The target is a head-tail joining protein from Oceanospirillales; the sequence shown may be one domain of it.

Target sequence: MTDPFDELDQAVLTAFGQVFEWRADNAAPAPLQGVLRRNVQAAGAFDAVMQTYTELAIPNTFTLQRNDQISKGGERWRVDRKLKDDGSLAKWSLHADRS

Starting binder, a 90-residue minibinder: LERMLKFYRKKHKGYSKFGKLVYNIIIEEFKKVGIPVEEAEVYFFAFVKLSNSEEDLENLVKEIAGSNPYLSEVLSRVGDRISIVKKLLN

Folding the sequences together gives this model.
Amino acid sequence: MTDPFDELDQAVLTAFGQVFEWRADNAAPAPLQGVLRRNVQAAGAFDAVMQTYTELAIPNTFTLQRNDQISKGGERWRVDRKLKDDGSLAKWSLHADRS
Amino acid sequence: LERMLKFYRKKHKGYSKFGKLVYNIIIEEFKKVGIPVEEAEVYFFAFVKLSNSEEDLENLVKEIAGSNPYLSEVLSRVGDRISIVKKLLN
């Protein structure tokens, strides 16, 4: 039986997702479909302090490790940490890799 | 699809006034370019799922408009209308 959360997650990935290359340390690269957002504003700032981060949303069946490489089209990121998981889709922060 | 839409439509009833207005904006603008209500609803629920706040929802729509060549024009109009609604509610 298809869970409504899974159905919406698939629609999210189909509509807005891109395929990235994910490389864990000492592992072969693997495809990873997710939604990348640059310049996401930090939630809950009362003093209007503008801080932004790069966020990757992926199914929560994937567990990334800090410093795993994510890349696409000559851009690279390193995984920072898991930000939230709504029970089906997880959001991770990434750091831009200098090349 | 019908089961997912029924579930999220029920959940939508608990959204803020801002969320409900954004829903209507997406339905209206997508209809103008020939996108049926059911598909437009999926886009709305996807935007809500990806966003982290009401401010982030506006930013998300504008970000997608800049990167999606098929939806660029319609989402640009949606983003503009969201900005207006946000200003009026504040």
């Amino acid at each position: 039986m298809t869970d409504p959360f899974d159905e919406l997650d698939q629609a999210v990935l189909t509509a807005f997702g891109q395929v990235f290359e994910w490389r864990a340390d000492n592992a072969a690269p693997a495809p990873l479909q997710g939604v990348l957002r640059r310049n996401v504003q930090a939630a809950g700032a009362f003093d209007a302090v503008m801080q932004t981060y790069t966020e990757l949303a992926i199914p929560n069946t994937f567990t990334l490790q800090r410093n795993d490489q994510i890349s696409k089209g000559g851009e690279r990121w390193r995984v920072d940490r898991k930000l939230k998981d709504d029970g089906s889709l997880a959001k991770w922060s990434l750091h831009a890799d200098r090349s | 699809l019908e089961r997912m839409l029924k579930f999220y439509r029920k959940k939508h009833k608990g959204y803020s006034k801002f969320g409900k207005l954004v829903y209507n904006i997406i339905i209206e603008e997508f209809k103008k370019v020939g996108i049926p209500v059911e598909e437009a609803e999926v886009y709305f629920f996807a935007f809500v799922k990806l966003s982290n706040s009401e401010e982030d929802l506006e930013n998300l729509v504008k970000e997608i408009a800049g990167s999606n060549p098929y939806l660029s024009e319609v989402l640009s109009r949606v983003g503009d209308r969201i900005s207006i609604v946000k200003k009026l509610l504040n």

None of the binders here has been made or tested; the structures and the binding effects alike are computed, not measured.

## Mutant 1: F7K

The starting design is the first incumbent. The mutation falls in binder helix 1, where Phe7 lies against target Pro4 and Phe5. F7K leaves the hold of the binder on the target, versus the incumbent, about as it was by prediction, so the incumbent stays. Lys7 gives up both nonpolar contacts and forms a salt bridge with target Asp6. Binder Met4 loses its contact with Pro4, and binder Tyr8 its contact with Phe5. The new charge pairing perhaps makes up for the lost nonpolar contact.

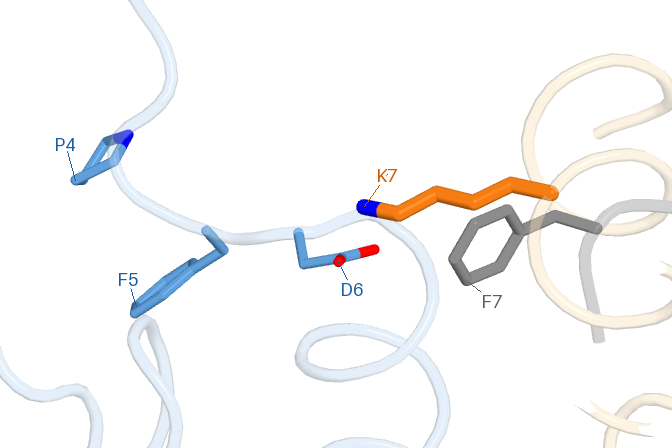
Close-up of F7K, with the old side chain in gray, the new one in orange and target residues Pro4, Phe5 and Asp6 in blue. Dashes in these pictures mark polar contacts in a single prediction; the text goes by what most predictions agree on, which may be fewer bonds.

## Mutant 2: F7M

The same binder residue, Phe7, changes again, this time to another nonpolar side chain. It starts from the same contacts with target Pro4 and Phe5. The predicted affinity of the F7M variant, set against the incumbent, comes out about even, and the mutation is not carried forward. Met7 touches the same two target residues. The likely reason is that one sizeable nonpolar side chain stands in for another.

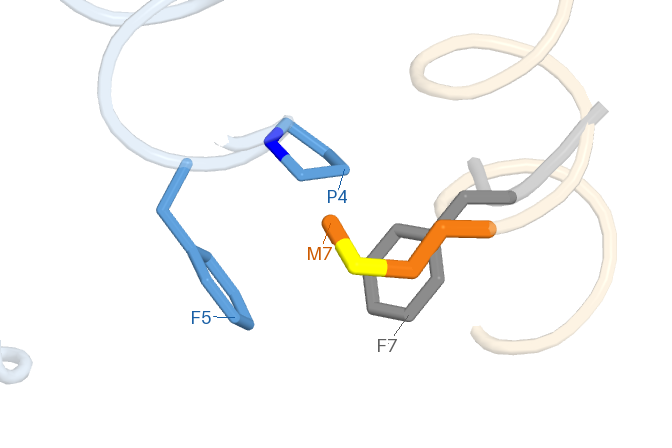
Close-up of F7M, with target Pro4 and Phe5.

## Mutant 3: M4F

Binder Met4, also in helix 1, sits against target Pro4, Glu7 and Leu8. With M4F, predicted binding holds roughly steady, and the incumbent remains in place. Phe4 keeps only the contact with target Leu8. Losing two neighbors without a clear penalty suggests that the contact with Leu8, nonpolar against nonpolar, is the more useful part of what Met4 does here.

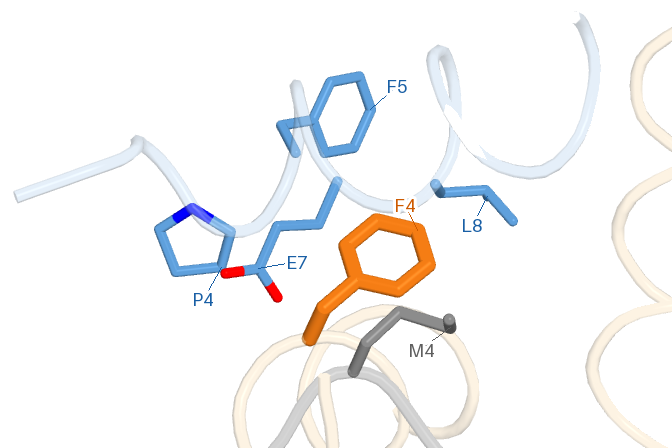
Close-up of M4F, with target Pro4, Phe5, Glu7 and Leu8.

## Mutant 4: A46P

Binder Ala46 is in helix 3, near target Leu8, Val12 and Phe16, but its small side chain makes only marginal contact with them. A46P leaves the hold of the binder on the target, versus the incumbent, looser by prediction, and the mutation is dropped. Pro46 does press against all three target residues. Elsewhere, binder Leu1 loses its backbone hydrogen bond to target Glu7, and binder Met4 loses Pro4 and Glu7. Proline fits poorly inside a helix, which may outweigh the contact it adds.

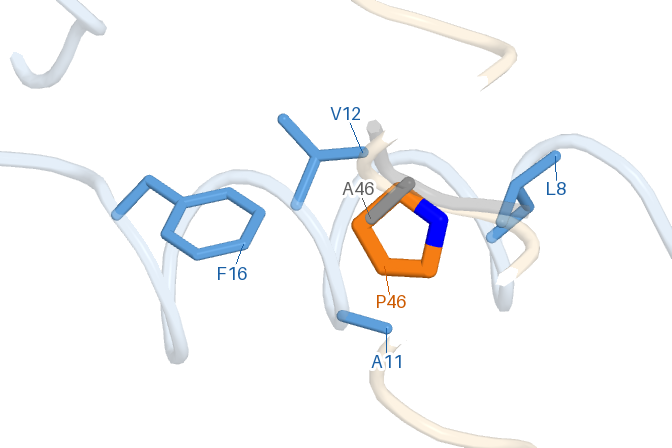
Close-up of A46P, with target Leu8, Ala11, Val12 and Phe16.

## Mutant 5: A46I

Binder Ala46 changes again, from the same marginal position beside target Leu8, Val12 and Phe16. The predicted affinity of the A46I variant, set against the incumbent, comes out ahead, and this mutant becomes the new incumbent. Ile46 settles against target Ala11, Val12 and Phe16. Binder Lys49 also gains contact with Val12, while binder Leu50 gives up Phe16. The likely reason is size: a larger nonpolar side chain covers a nonpolar patch that alanine leaves mostly open.

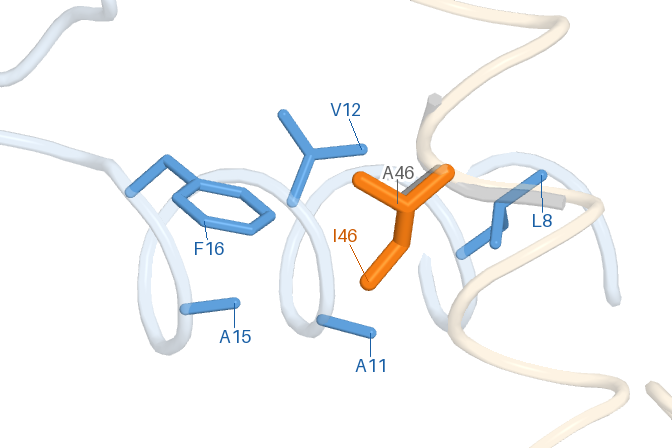
Close-up of A46I, with target Leu8, Ala11, Val12, Ala15 and Phe16.

## Mutant 6: L1F and L71M

Two mutations come together on the Ile46 design. Binder Leu1, in the loop at the start of the chain, makes a backbone hydrogen bond to target Glu7; binder Leu71, in helix 5, lies against target Phe16. With L1F and L71M, predicted binding weakens, and the incumbent stays. Phe1 only grazes Glu7, Met71 has no lasting contact with the target, and binder Met4 loses Pro4. The lost nonpolar contact with Phe16 may contribute, but the pair does not show which mutation does the harm.

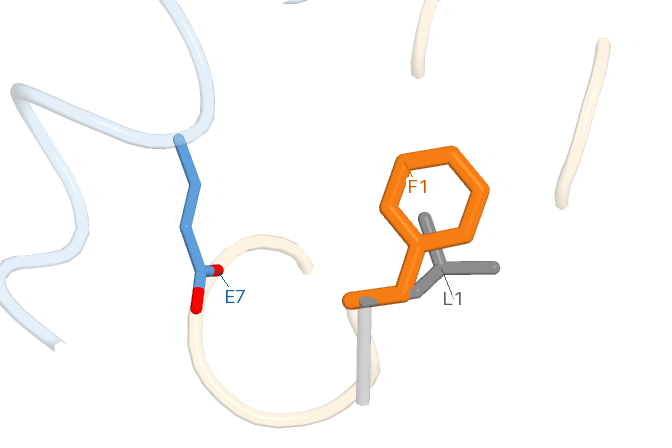
Close-up of L1F, with target Glu7.

## Mutant 7: M4F and I64F

M4F returns, now paired with a mutation in helix 4. In the incumbent, binder Met4 touches target Pro4 and Glu7, and binder Ile64 touches target Phe16. M4F with I64F leaves the hold of the binder on the target, versus the incumbent, looser by prediction, and neither mutation is kept. Phe4 touches Glu7 and Leu8, and Phe64 keeps Phe16. Binder Glu63 gains contact with Arg37 and a side-chain hydrogen bond to the backbone of Arg38, but Leu1 loses its hydrogen bond to Glu7. The contacts do not clearly explain the drop, and it cannot be pinned on either mutation.

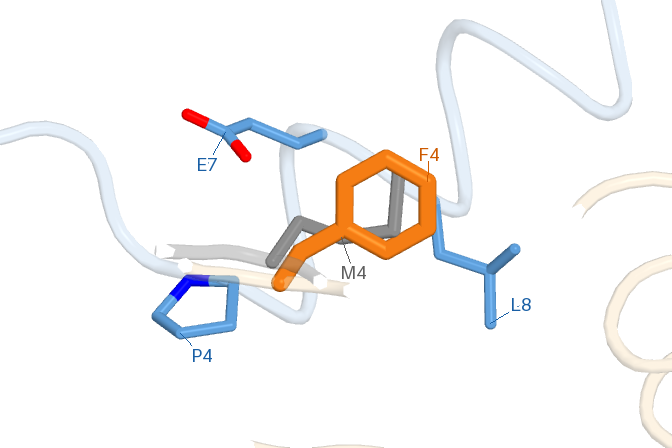
Close-up of M4F, with target Pro4, Glu7 and Leu8.

## Mutant 8: F47L

Binder Phe47, in helix 3, lies against target Phe16. The predicted affinity of the F47L variant, set against the incumbent, comes out behind, and Phe47 stays. Leu47 makes only slight contact with Phe16. The likely reason is that leucine is smaller and lacks the aromatic ring, so it covers the target's phenylalanine less well.

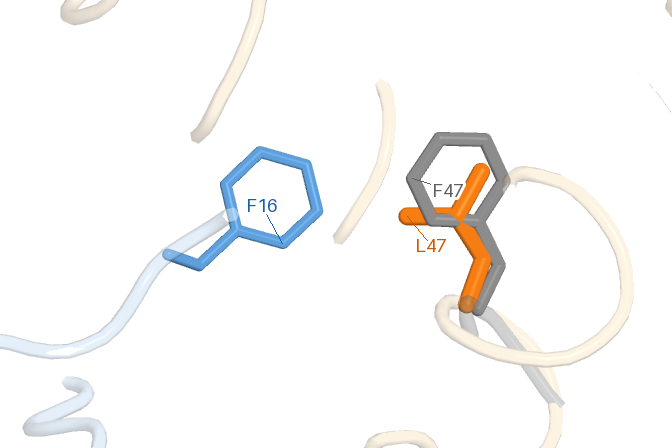
Close-up of F47L, with target Phe16.

## Mutant 9: N59H and I64L

Both mutations are in binder helix 4. Asn59 is near target Gln41 with little real contact, and Ile64 rests against target Phe16. With N59H and I64L, predicted binding holds about steady, and the incumbent is unchanged. His59 lies loosely near Arg37 and Gln41, while Leu64 keeps Phe16. Binder Glu63 gains contact with Arg37 and a hydrogen bond to the backbone of Arg38, and binder Asn68 gains one to the backbone of Ala15. Against that, Met4 loses Pro4, Lys49 loses Val12, and Leu50 loses its backbone hydrogen bond to Arg37. These gains and losses may roughly cancel.

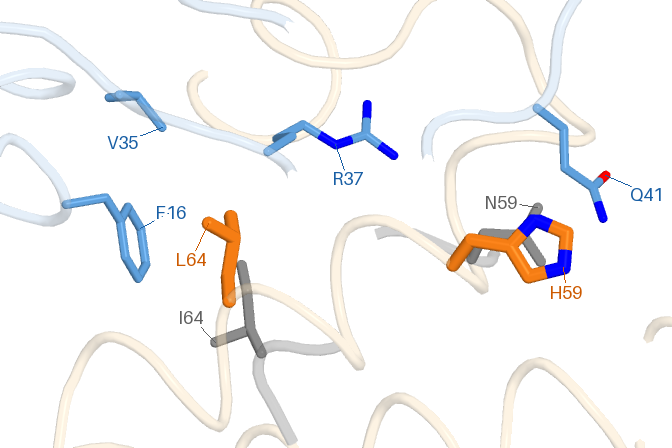
Close-up of I64L and N59H, with target Phe16, Val35, Arg37 and Gln41.

## Mutant 10: I64R

Binder Ile64 changes alone here, again starting from its contact with target Phe16. I64R leaves the hold of the binder on the target, versus the incumbent, much as it was by prediction, so the mutation is not carried forward. Arg64 still lies against Phe16 and adds a side-chain hydrogen bond to the backbone of target Leu36. Binder Tyr43 gains Ala15, while Lys49 loses Val12. Arginine's long side chain can offer both nonpolar contact and a polar group, which may be why the position accepts it.

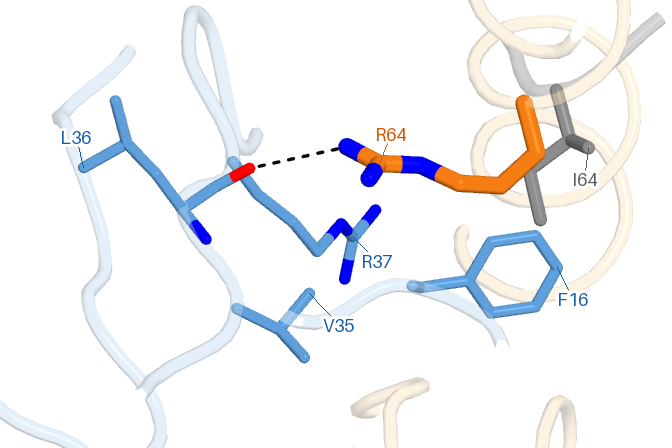
Close-up of I64R, with target Phe16, Val35, Leu36 and Arg37.

## Mutant 11: L50A

Binder Leu50, in helix 3, sits against target Val12 and Val35, and its backbone hydrogen-bonds to Arg37 and Lys91. The predicted affinity of the L50A variant, set against the incumbent, comes out far behind, and Leu50 stays. Ala50 touches Phe16 and keeps the backbone bond to Lys91, but loses the one to Arg37 and both valines. Binder Met4 and Tyr8 also lose Pro4, and Tyr43 loses Phe16. Alanine is probably too small to fill the space leucine takes between the two valines.

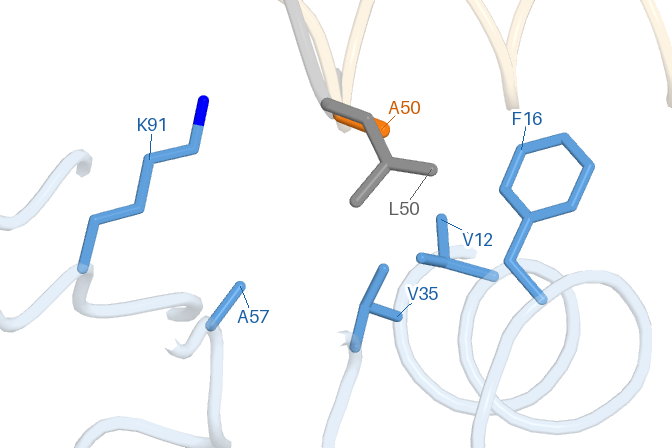
Close-up of L50A, with target Val12, Phe16, Val35, Ala57 and Lys91.

## Mutant 12: F45K

Binder Phe45, in helix 3, lies against target Leu8. With F45K, predicted binding weakens greatly, and the incumbent remains. Lys45 still touches Leu8, and there are gains elsewhere: binder Phe7 reaches Leu8, binder Lys11 forms a salt bridge with Asp86, and Glu63 touches Arg37. Leu1 loses its hydrogen bond to Glu7, and Met4 loses Pro4 and Glu7. The likely reason is that a charged side chain is a poor replacement for an aromatic one against a nonpolar leucine.

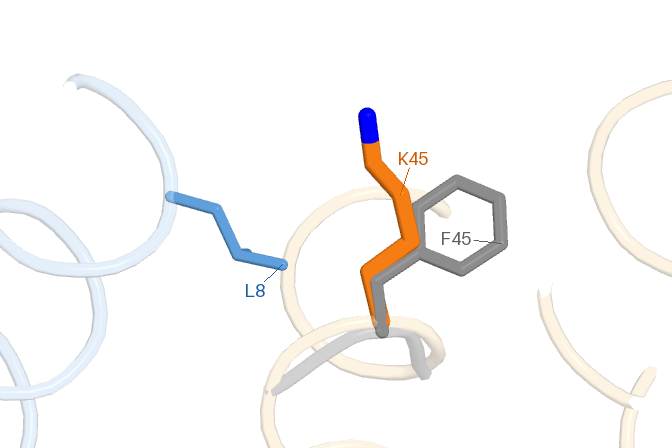
Close-up of F45K, with target Leu8.

## Mutant 13: Y8L

Binder Tyr8, in helix 1, rests against target Pro4 and Leu8. Y8L leaves the hold of the binder on the target, versus the incumbent, nearly unchanged by prediction, and Tyr8 is retained. The new binder leucine keeps target Leu8 but not Pro4, and binder Leu1 loses its backbone hydrogen bond to Glu7. The nonpolar contact with target Leu8 survives, which may be enough to hold the balance.

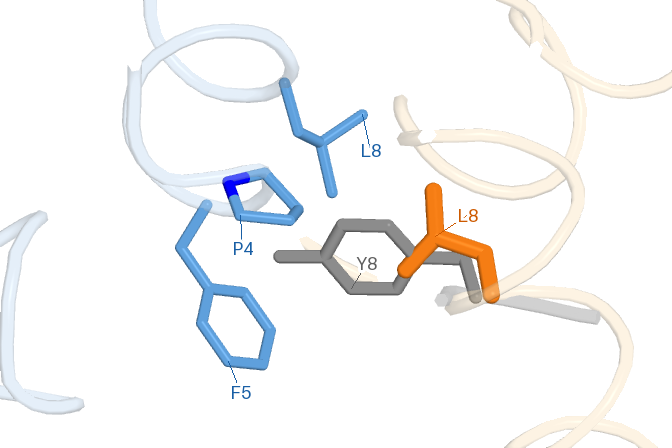
Close-up of Y8L, with target Pro4, Phe5 and Leu8.

## Mutant 14: L60E

Binder Leu60, in helix 4, lies against target Arg37. The predicted affinity of the L60E variant, set against the incumbent, comes out far behind, so the mutation is dropped. Glu60 still touches Arg37 and forms a salt bridge with it, but binder Glu63 loses its own salt bridge to the same arginine. Binder Asn68 and Leu75 gain contact with Phe16, and Asn68 also hydrogen-bonds to the backbone of Ala15. One salt bridge seems to replace another rather than add to it, though that alone hardly accounts for so large a drop.

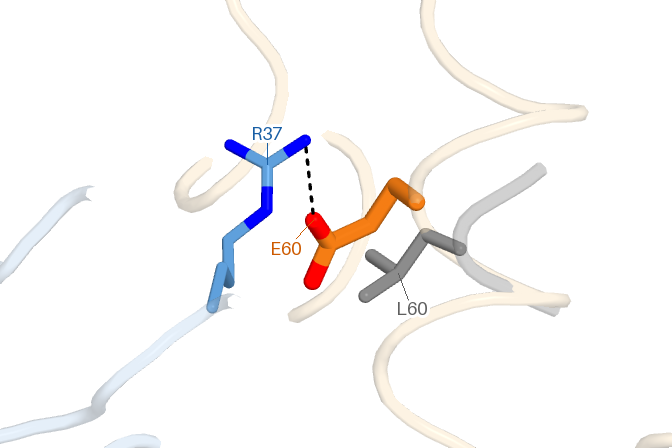
Close-up of L60E, with target Arg37.

## Mutant 15: Y8W and N52T

Tyr8 changes again, together with a loop residue. Binder Tyr8 touches target Pro4 and Leu8; binder Asn52 hydrogen-bonds to target Glu55 and Lys91. With Y8W and N52T, predicted binding improves, and both mutations enter the new incumbent. Trp8 lies against Pro4, Phe5 and Leu8, and its side chain hydrogen-bonds to the backbone of Pro4. Thr52 gives up both hydrogen bonds and sits loosely among Arg37, Val40, Tyr53, Glu55, Lys84 and Lys91. Glu63 gains contact with Arg37. The larger aromatic side chain at position 8 is a plausible source of the gain, but the two mutations are not separated.

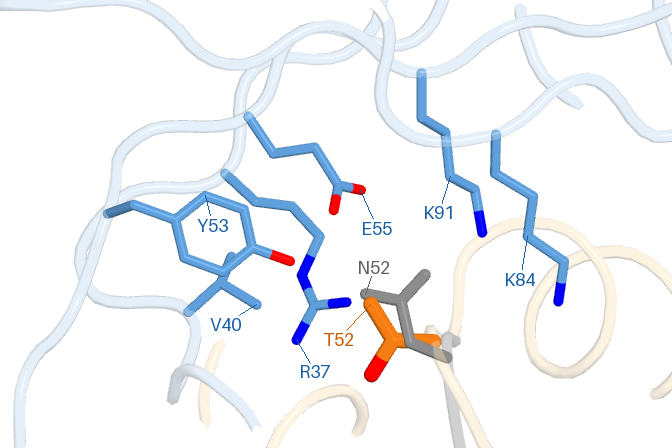
Close-up of N52T, with target Arg37, Val40, Tyr53, Glu55, Lys84 and Lys91.

## Mutant 16: L1M

Binder Leu1 makes its backbone hydrogen bond to target Glu7 in the new incumbent too. L1M leaves the hold of the binder on the target, versus the incumbent, tighter by prediction, and Met1 is carried forward. Yet Met1 only brushes Glu7, the hydrogen bond is gone, and no new contact appears elsewhere. The contacts do not explain this result.

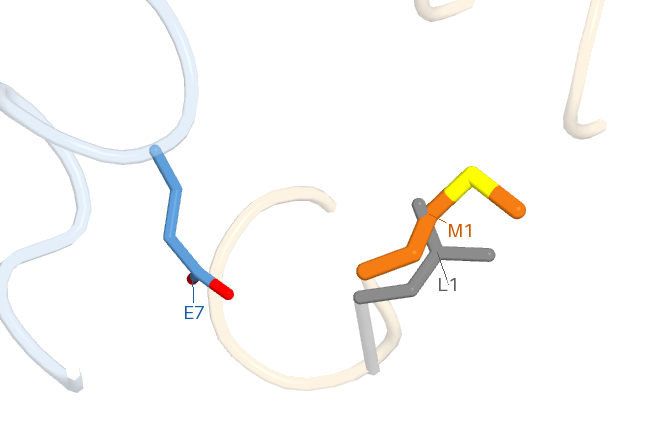
Close-up of L1M, with target Glu7.

## Mutant 17: W8L and K49D

Binder Trp8 touches target Pro4, Phe5 and Leu8 and hydrogen-bonds to the backbone of Pro4. Binder Lys49, in helix 3, touches Leu8, Val12 and Leu89, forms salt bridges with Asp9 and Asp86, and hydrogen-bonds to Ser88 and, through its backbone, to Lys91. The predicted affinity of the W8L and K49D variant, set against the incumbent, comes out far behind, and neither mutation is kept. The new binder leucine keeps only target Leu8. Asp49 retains the hydrogen bonds but loses both salt bridges and Leu89, and puts its negative charge near Asp9. That repulsion probably hurts, though the shares of the two mutations are unresolved.

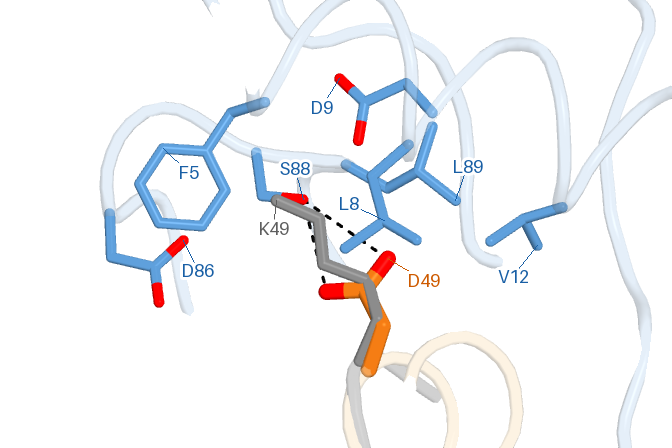
Close-up of K49D, with target Phe5, Leu8, Asp9, Val12, Asp86, Ser88 and Leu89.

## Mutant 18: K49F

Lys49 changes alone, starting from the same salt bridges to target Asp9 and Asp86 and the same surrounding contacts. With K49F, predicted binding weakens greatly, and Lys49 stays. Phe49 touches Val12, Asp86, Leu89 and Lys91 and keeps its backbone hydrogen bond to Lys91, but the salt bridges and the bond to Ser88 are gone. Binder Leu50 and Ser51 lose their backbone bonds to Lys91, and Leu71 loses Phe16, while Asn68 and Leu75 gain it. A neutral ring cannot pair with two aspartates, which is the likely reason.

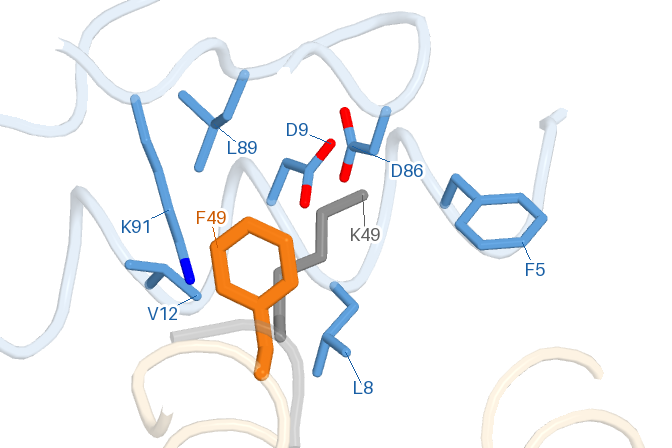
Close-up of K49F, with target Phe5, Leu8, Asp9, Val12, Asp86, Leu89 and Lys91.

## Mutant 19: M4V and F47L

Binder Met4 touches target Glu7 and Leu8, and binder Phe47 lies against target Phe16. M4V with F47L leaves the hold of the binder on the target, versus the incumbent, much looser by prediction, and the incumbent stays. Val4 keeps only Glu7, Leu47 has no lasting contact, and binder Leu71 also loses Phe16. Both new side chains are smaller and cover less nonpolar surface, a likely reason for the drop. F47L alone is already unfavorable on an earlier incumbent; the share due to M4V is unknown.

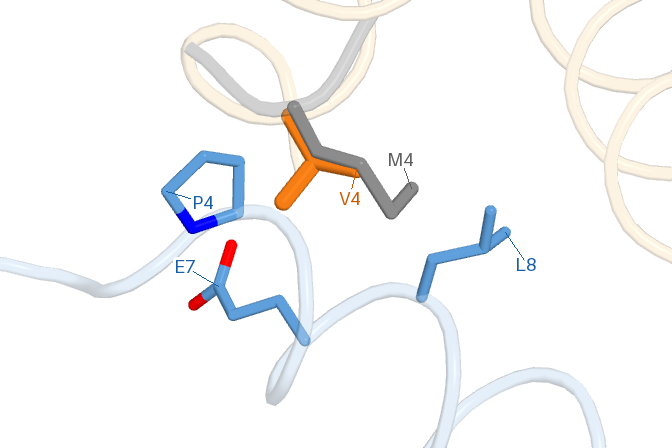
Close-up of M4V, with target Pro4, Glu7 and Leu8.

## The final design

The overall best is the mutant carried forward from L1M, which combines L1M, Y8W, A46I and N52T. It is predicted to bind far better than the starting design.

Final binder: MERMLKFWRKKHKGYSKFGKLVYNIIIEEFKKVGIPVEEAEVYFFIFVKLSTSEEDLENLVKEIAGSNPYLSEVLSRVGDRISIVKKLLN

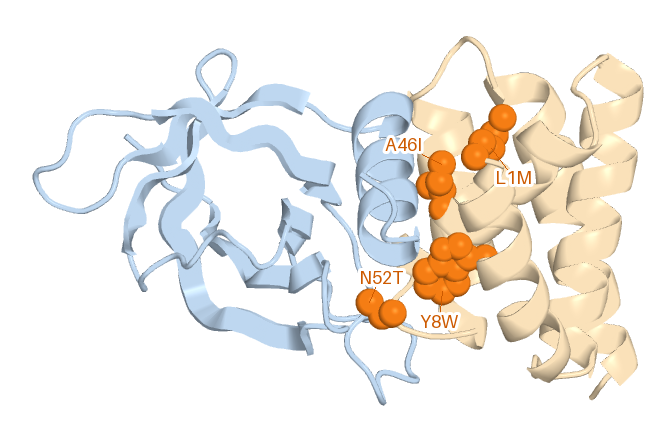
The whole final complex, with the target in pale blue, the binder in pale orange and the side chains that differ from the start as orange spheres.

## What this target wants from a binder

The predictions favor a mostly nonpolar binder face with one well-placed positive charge. Binder helix 3 carries most of it. Position 49 wants lysine, which pairs with target Asp9 and Asp86; phenylalanine there is strongly unfavorable, and aspartate is too in the one pair that includes it. Position 50 wants leucine's bulk against Val12 and Val35, not alanine. Position 45 wants an aromatic residue rather than a charge against Leu8, and position 47 favors phenylalanine over leucine against Phe16. Position 46 rewards isoleucine beside Ala11, Val12 and Phe16, but not proline, even though proline touches much the same patch.

In helix 4, position 60 favors leucine over glutamate near Arg37, where Glu63 and Asp56 already supply negative charge. Position 64 is forgiving: arginine is neutral, as is leucine alongside N59H, while phenylalanine appears only in an unfavorable pair.

Helix 1 is more tolerant. Position 7 accepts phenylalanine, methionine or lysine. Position 8 accepts tyrosine or leucine, and tryptophan looks promising, although its gain is shared with N52T. Position 4 accepts phenylalanine in the starting design, but the later pairs leave its limits unclear. At position 1 methionine is favored for reasons the contacts do not show, so the backbone hydrogen bond to Glu7 seems dispensable.

The main things to avoid are losing the positive charge at 49, shrinking the nonpolar side chains at 47 and 50, and placing a charge at 45 or 60. A new contact is not enough by itself: several mutants gain contacts and are still predicted to bind worse.